Biochemist: How does a small helical protein cover a greasy patch that has charged side chains along its rim? That is the problem posed by this site on an SGNH hydrolase-type esterase domain-containing protein from Mytilus.

The target sequence, possibly a single domain, is: MQIVVVGSSHVRRLGTFIYNRQALHNFNLMNCEVKCFGIGGGKVSNSDHVQTILSFIEKNRPEHVIVHIGGNDLDILGASEDTTEELGLRLILLSQTLTTRFEIKSVTICQLLPRQSTRVIALNVYNDLVIKTNRFLKSQIKDQPHCRYWKITGLKNSDRNNYVDGVHFNYDVGMPKYFRNIRGSIIQAMK

The starting minibinder is: SISDLIFEVLYLFLVGGDDPEDLEKIEKKRPKLVREADDSGLSSEEKFLINIISSLQRLLKRRRR

A model of the two together, with the target as the first chain:
């Protein structure tokens, strides 16, 4: 059974975290093979990034795909509620394409994470847009039989101990929590 | 089939992005999709996908203006 985890820098760094820790090889899972593929700065609105992700998925022919991308799509000039709806629709579009045209049995869309710092828009605006995007995703996915919304727990932006730079997880506290959340999503997808 | 037409349009959004040529192809296909969306024979899944297409088109048109 082949599982693929795709996304942006969080997924890329998760892959590195596991690679450097033999005890965590393959998410410490039996009966499956899991591969991580993350694009640093990855955006769902960037067609080159999406094509690269689709190429990786097509090459590996996974039965299940875990998706965690979209945080970078919200930290842009002029971001608004329209931005959150567009991002949510693009993620749903990706999931429907994967299940229907790539013969993938299920797609999991992971909850977007709040941040402690942003590059472009005000932090409080960014985190409000994250909440709105997650609400939209949850509402649109709930009745889709091949798609799942996955809540990420324990990684609140108020807990400074999780982060290196206000966005990325440190390897001592935050990344172990992220690892467990993604591992849980893989286990749920295999059921 | 209507399912194939739906996914052809969705794929242009997915990998074509904001390319004017791809957006123009989507606009040319929209009248047929609207007519077939008014057909009461569509499945709930097909209706959902058509609503995604309509919402994305509306959002992208607003952003260009």
């Amino acid at each position: 059974m082949q599982i693929v985890v795709v996304g942006s820098s969080h997924v890329r760094r998760l892959g590195t975290f596991i690679y450097n820790r033999q005890a965590l090889h393959n998410f410490n899972l039996m009966n499956c093979e899991v591969k991580c593929f993350g694009i640093g700065g990855g955006k769902v609105s960037n067609s080159d990034h999406v094509q690269t992700i689709l190429s990786f998925i097509e090459k590996n022919r996974p039965e299940h795909v875990i998706v965690h991308i979209g945080g970078n799509d919200l930290d842009i000039l002029g971001a608004s509620e329209d931005t959150t709806e567009e991002l949510g629709l693009r993620l749903i579009l990706l999931s429907q394409t994967l299940t229907t045209r790539f013969e993938i049995k299920s797609v999991t869309i992971c909850q977007l994470l709040p941040r402690q710092s942003t590059r472009v828009i005000a932090l409080n605006v960014y985190n409000d847009l994250v909440i709105k995007t997650n609400r939209f995703l949850k509402s649109q996915i709930k009745d889709q039989p091949h798609c799942r919304y996955w809540k990420i727990t324990g990684l609140k932006n108020s807990d400074r101990n999780n982060y290196v730079d206000g966005v990325h997880f440190n390897y001592d506290v935050g990344m172990p929590k992220y690892f467990r959340n993604i591992r849980g999503s893989i286990i749920q997808a295999m059921k | 089939s209507i399912s194939d037409l739906i996914f052809e349009v969705l794929y242009l959004f997915l990998v074509g992005g904001d390319d004017p040529e791809d957006l123009e192809k989507i606009e040319k296909k929209r009248p047929k999709l609207v007519r077939e969306a008014d057909d009461s024979g569509l499945s709930s899944e097909e209706k959902f996908l058509i609503n995604i297409i309509s919402s994305l088109q509306r959002l992208l048109k607003r952003r260009r203006r």

Structural biologist: Every structure and outcome here is computed, not measured. The binder's first and third helices lie across target Val50, Leu89, Ile92, Leu93 and Leu94. Target Arg101 borders one end of the site, and Asp82, Glu85 and Glu86 the other. Each candidate is built on the best design so far, the incumbent, and compared with it.

Biochemist: What does L59R/L60K do in the binder's third helix?

Structural biologist: It scores below the starting design. Leu59 rests against target Asp82, Glu85 and Glu86, while Leu60 grazes Glu86 and Arg90. Positive charges might seem suited to those acids, but the candidate has no reliable pose, so its contacts cannot be read.

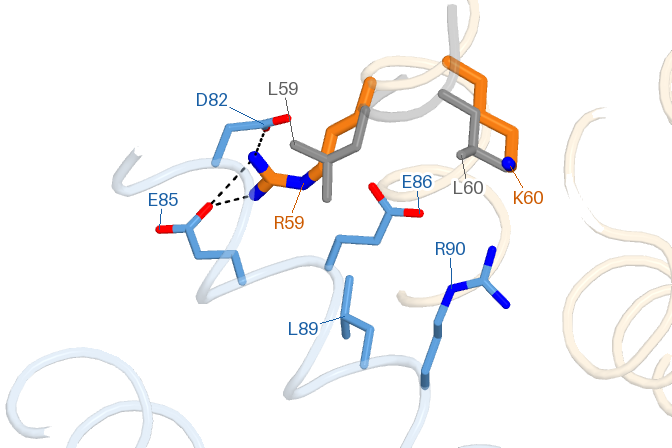
L59R/L60K near target Asp82, Glu85 and Glu86, with old side chains gray, new ones orange and target residues blue. In every panel, a dashed line is a polar contact in that particular model; the discussion ignores those that don't recur across predictions.

Biochemist: And F7T/L10S, in the first helix?

Structural biologist: That is a far better predicted binder and becomes the incumbent. Phe7 lies across target Gln96, Thr97, Thr100 and Arg101, whereas Thr7 hydrogen-bonds to Arg101. Position 10 moves from target Leu93 to Thr97. Binder Glu46 replaces Asp4 as the salt-bridge partner of Arg101. Smaller polar side chains may let the helices settle better here, though neither substitution can be credited separately.

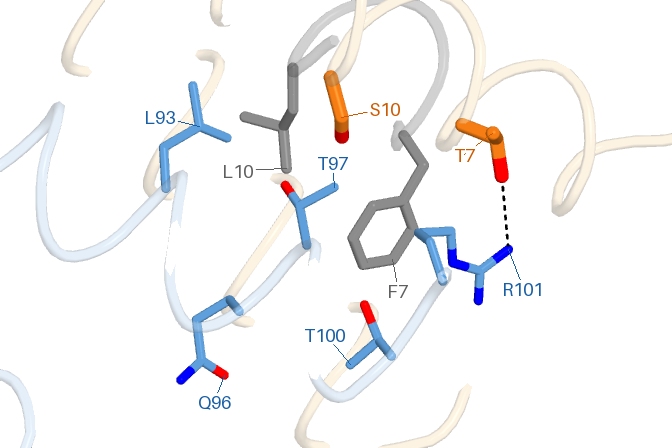
F7T/L10S beside target Leu93, Thr97 and Arg101.

Biochemist: What about the conservative pair L14I/L59M?

Structural biologist: It is inferior by the score. Leu14 reaches target Val50, Leu54, Leu93, Leu94 and Thr97, but Ile14 keeps only Leu93 and Thr97. Met59 adds target Leu89 to its contacts with Glu85 and Glu86. Isoleucine branches closer to the backbone and may fill the hydrophobic patch less well.

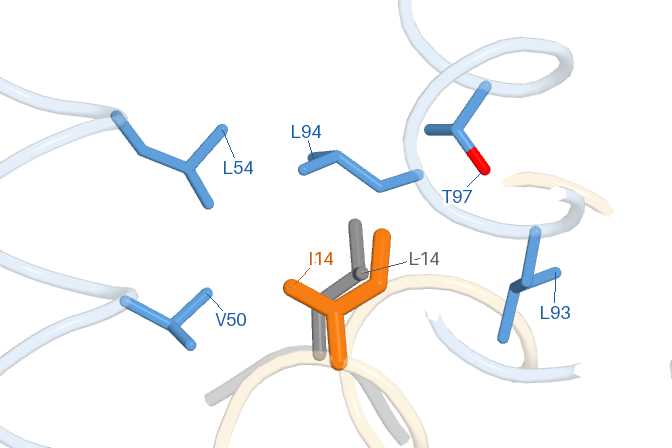
L14I among target Val50, Leu54, Leu93 and Leu94.

Biochemist: How does L56Q/L59R fare?

Structural biologist: It scores far below the incumbent, with no dependable placement on the target. Leu56 covers target Leu89 and Arg90, and Leu59 lies along Glu85 and Glu86. Making both polar probably removes useful nonpolar contact, since even charged residues offer carbon chains to lean on.

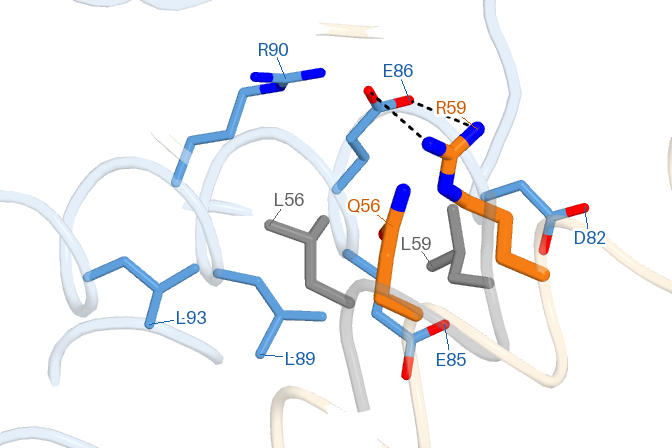
L56Q/L59R near target Glu85, Glu86, Leu89 and Arg90.

Biochemist: What happens with F13L/D18E?

Structural biologist: The pair is predicted to stabilize the complex, and both are carried forward. Leu13 keeps the contact Phe13 makes with target Leu93. In the following loop, Asp18 only brushes target Arg90, while the longer Glu18 hydrogen-bonds to target Ser47. That reach may help, although the smaller side chain at 13 could also contribute.

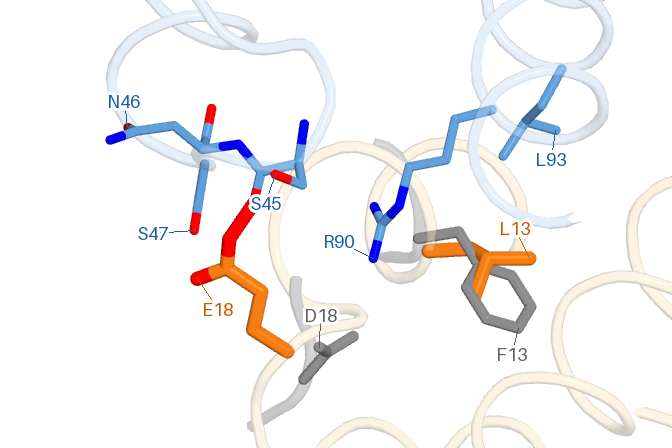
F13L/D18E with target Ser47, Arg90 and Leu93.

Biochemist: And V15T/E45Y?

Structural biologist: It is a much poorer predicted binder. Thr15 stays against target Gln51, its backbone hydrogen bond switching there from target Ser47. Glu45 hardly meets the target, whereas Tyr45 lies on Gln144 and Pro145. Meanwhile binder Phe48 loses Gln96 and Leu60 loses Glu86, suggesting a shifted third helix.

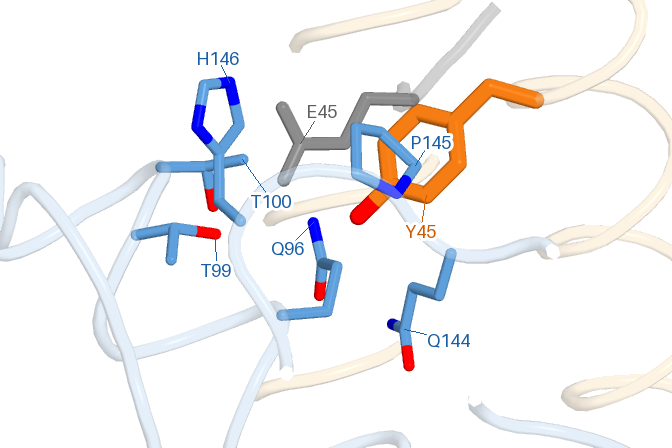
E45Y beside target Gln144 and Pro145.

Biochemist: What if the combination is S3Q/E45Y?

Structural biologist: That too scores far below the incumbent. Ser3 hydrogen-bonds to target Arg101, but the longer Gln3 finds no lasting partner. Tyr45 again meets target Gln144 and Pro145, and the same Phe48 and Leu60 contacts disappear. Either substitution could be costly.

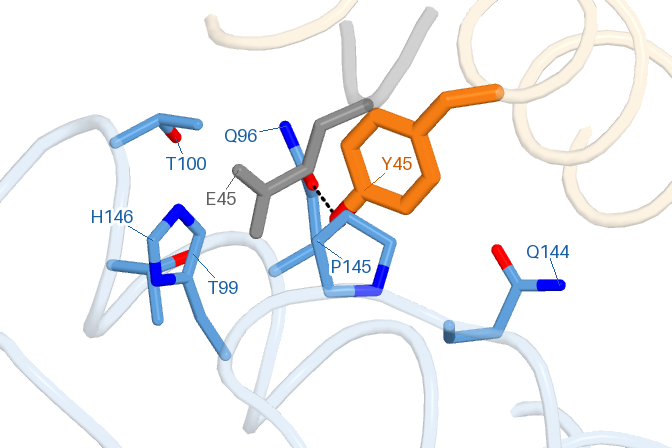
E45Y near target Gln96, Gln144 and Pro145.

Biochemist: And D22G/E45Y?

Structural biologist: It is predicted to destabilize the complex. Position 22, in the second helix, has no steady target contact before or after, though glycine can weaken a helix. Tyr45 hydrogen-bonds to target Gln96 and touches Gln144, yet Phe48 again loses Gln96. The new bond may come at the expense of existing packing.

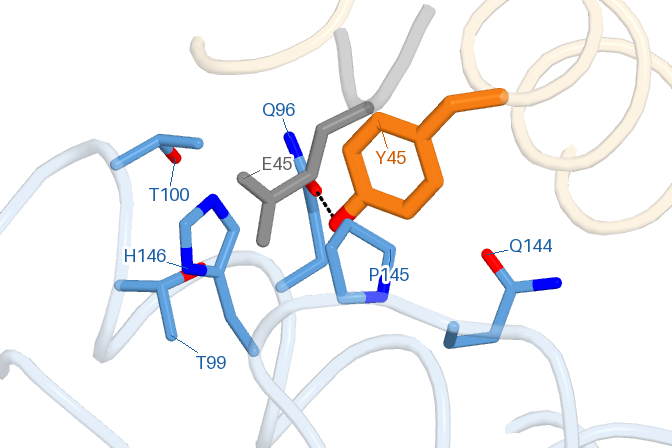
E45Y with target Gln96 and Gln144.

Biochemist: What does S3N/I6V do?

Structural biologist: It scores level with the incumbent, which stays. Asn3 hydrogen-bonds to target Arg101 through a backbone contact, and Val6 leans on that arginine as Ile6 does. This edge seems to tolerate modest changes that preserve those interactions.

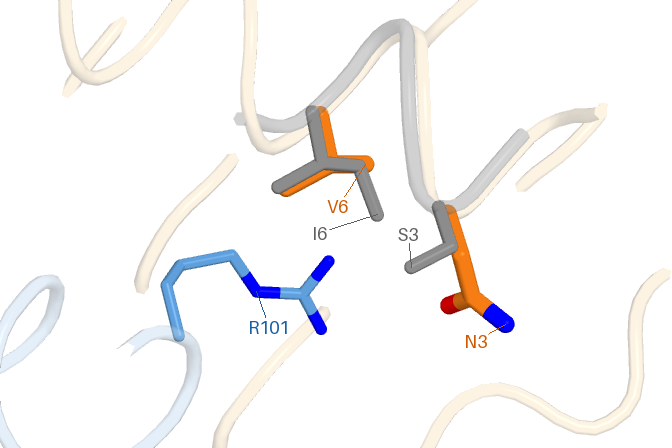
S3N/I6V beside target Arg101.

Biochemist: How about S10I/V15T?

Structural biologist: That candidate is inferior by the score. Ile10 touches target Leu93 and Gln96 instead of Thr97, and Thr15 again moves its backbone bond to target Gln51. Binder Leu14 loses Leu93, so extra bulk at 10 may disturb a well-placed neighbor.

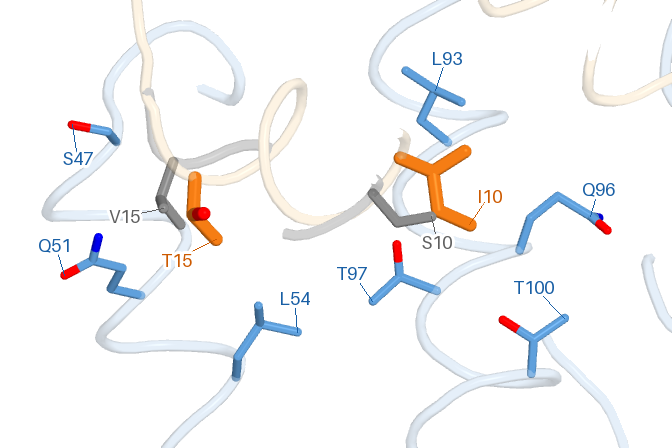
S10I/V15T with target Gln51, Leu93, Gln96 and Thr97.

Biochemist: And L56Y/R62I?

Structural biologist: It is a far poorer predicted binder. Tyr56 keeps target Leu89 and Arg90, trades Glu86 for Leu93, and hydrogen-bonds to Arg90. Ile62, however, gives up the salt bridge from Arg62 to target Asp82. The lost charge pair, the bulky ring, or both could be responsible.

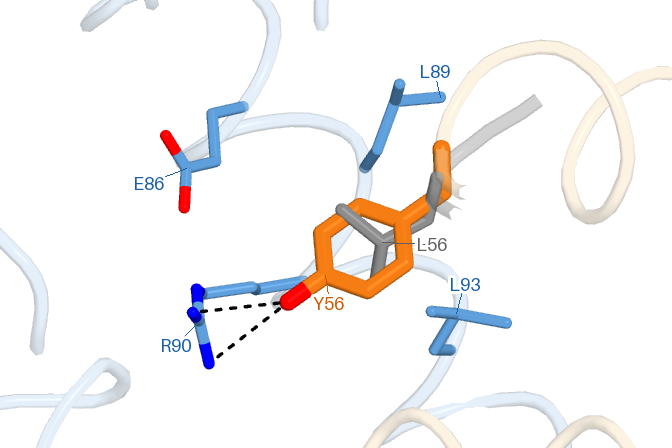
L56Y among target Leu89, Arg90 and Leu93.

Biochemist: What comes of S10T/F48H?

Structural biologist: It scores far below the incumbent. Thr10 retains the contact with target Thr97. Phe48 covers target Ile92, Gln96 and Gln144, whereas His48 leaves Ile92, touches Pro145 and hydrogen-bonds to Gln144. Binder Ile52 also loses target Leu89. A polar ring plausibly makes a poor cover for this hydrophobic edge.

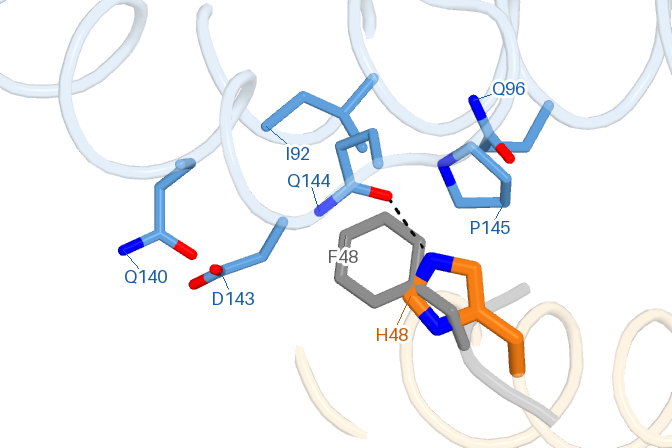
F48H near target Ile92, Gln96 and Gln144.

Biochemist: And E46D/I53Q?

Structural biologist: It is superior by the score and becomes the incumbent. Asp46 preserves the salt bridge to target Arg101 with a shorter side chain, and Gln53, like Ile53, only skims target Leu93. Binder Ser10 gains a hydrogen bond to target Thr97. That hints at better seating, but the contacts explain little else.

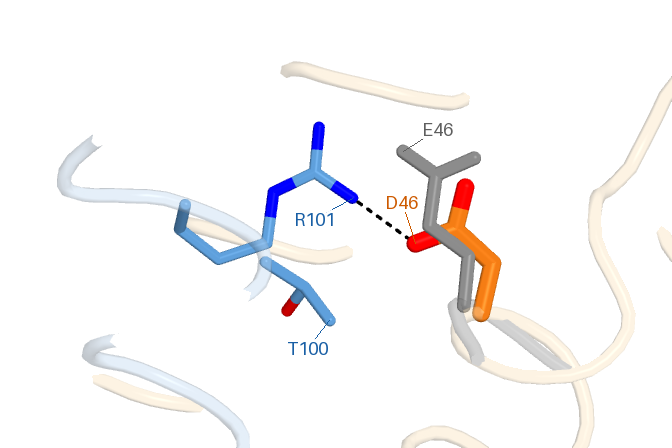
E46D beside target Thr100 and Arg101.

Biochemist: On that background, what does G17S/E45Y do?

Structural biologist: It is predicted to destabilize the complex. Loop position 17 stays clear of the target, and Tyr45 adds target Gln144 to the Pro145 contact of Glu45. Binder Thr7 gains contacts, but Ser3 and Ile6 let go of target Arg101, and Ser10 loses its bond to Thr97.

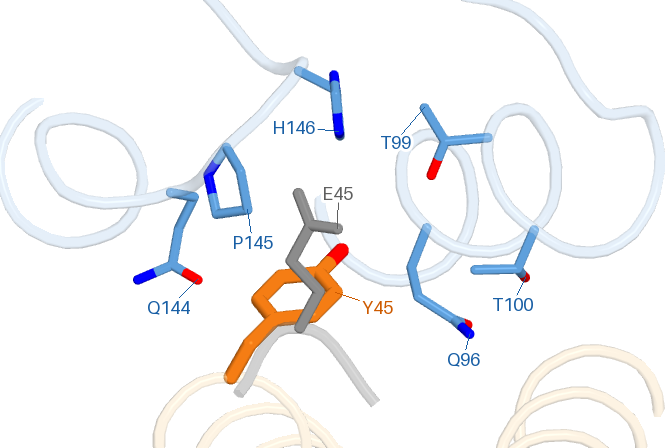
E45Y against target Gln144 and Pro145.

Biochemist: And D19T/E45Y?

Structural biologist: It also scores below the incumbent. Loop position 19 has no stable target contact either way. Tyr45 sits as before, and the same Ser3, Ile6 and Ser10 interactions go. Tyrosine is never tested alone, but its recurrence in poorer candidates suggests that it unsettles the interface.

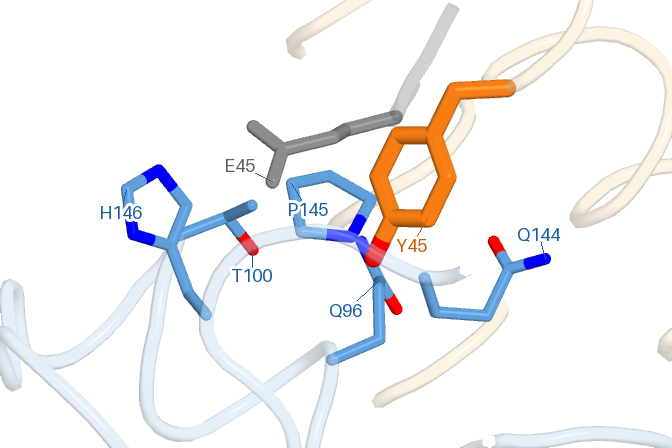
E45Y near target Thr100, Gln144 and Pro145.

Biochemist: What about L14D/L56R?

Structural biologist: It is far inferior by the score and yields no trustworthy pose. Leu14 sits among target Val50, Leu93, Leu94 and Thr97, and Leu56 on Leu89 and Arg90. Burying charges there would probably carry a heavy cost in lost hydration, and Arg56 could repel Arg90.

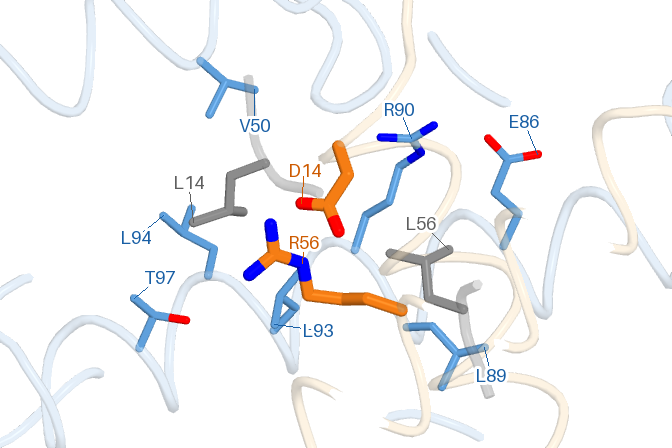
L14D/L56R laid onto the earlier design's pose, near target Val50, Leu89, Arg90 and Leu93.

Biochemist: And V15T/S55K?

Structural biologist: The score is essentially unchanged, so the incumbent stays. Thr15 keeps target Gln51 but loses Val50 and the backbone bond to Ser47. Lys55 touches target Leu89, as Ser55 does. Unless the effects cancel, both are tolerated, which suggests that V15T is not the main problem in its earlier pairings.

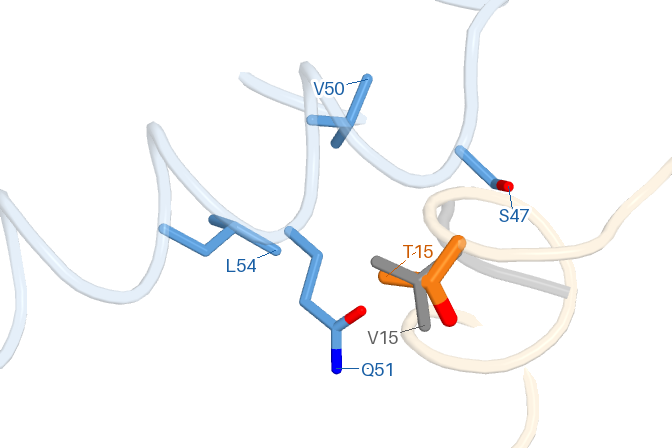
V15T beside target Ser47, Val50 and Gln51.

Biochemist: Which design is best overall?

Structural biologist: The one carrying F7T/L10S, F13L/D18E and E46D/I53Q. It is a far better predicted binder than the start, with a confidently modelled interface.

Its sequence is: SISDLITEVSYLLLVGGEDPEDLEKIEKKRPKLVREADDSGLSSEDKFLINIQSSLQRLLKRRRR

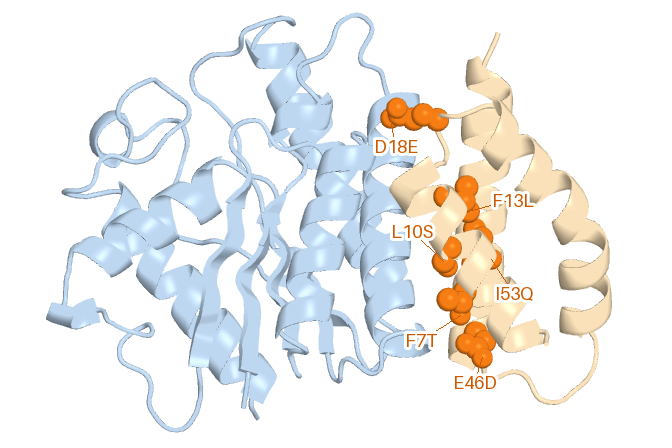
The whole final complex, with the target pale blue, the binder pale orange and side chains that differ from the start as orange spheres.

Biochemist: So what does this target want from a binder?

Structural biologist: The predictions favor a hydrophobic center. Binder Leu14 fills the patch around target Val50, Leu93 and Leu94, with Leu13 and Val15 alongside. Binder Phe48, Ile52 and Leu56 cover target Ile92 and Leu89, and Leu59 and Leu60 lie along the acidic stretch.

At the rim they favor small polar residues and paired charges. Binder Ser3 and Asp46 engage target Arg101, Ser10 bonds to Thr97, and Arg62 and Arg63 pair with Asp82 and Glu86. Thr7 and Glu18 arrive with improvements, although neither is a clear contact in the final model.

Because the substitutions come in pairs, individual effects remain inferences. Still, the predictions argue against charged or polar replacements for Leu14, Phe48, Leu56 and Leu59, against bulk at position 10, against tyrosine at 45, and against removing the charge at 62. An added contact at the edge is a poor trade if it disturbs the packing already in place.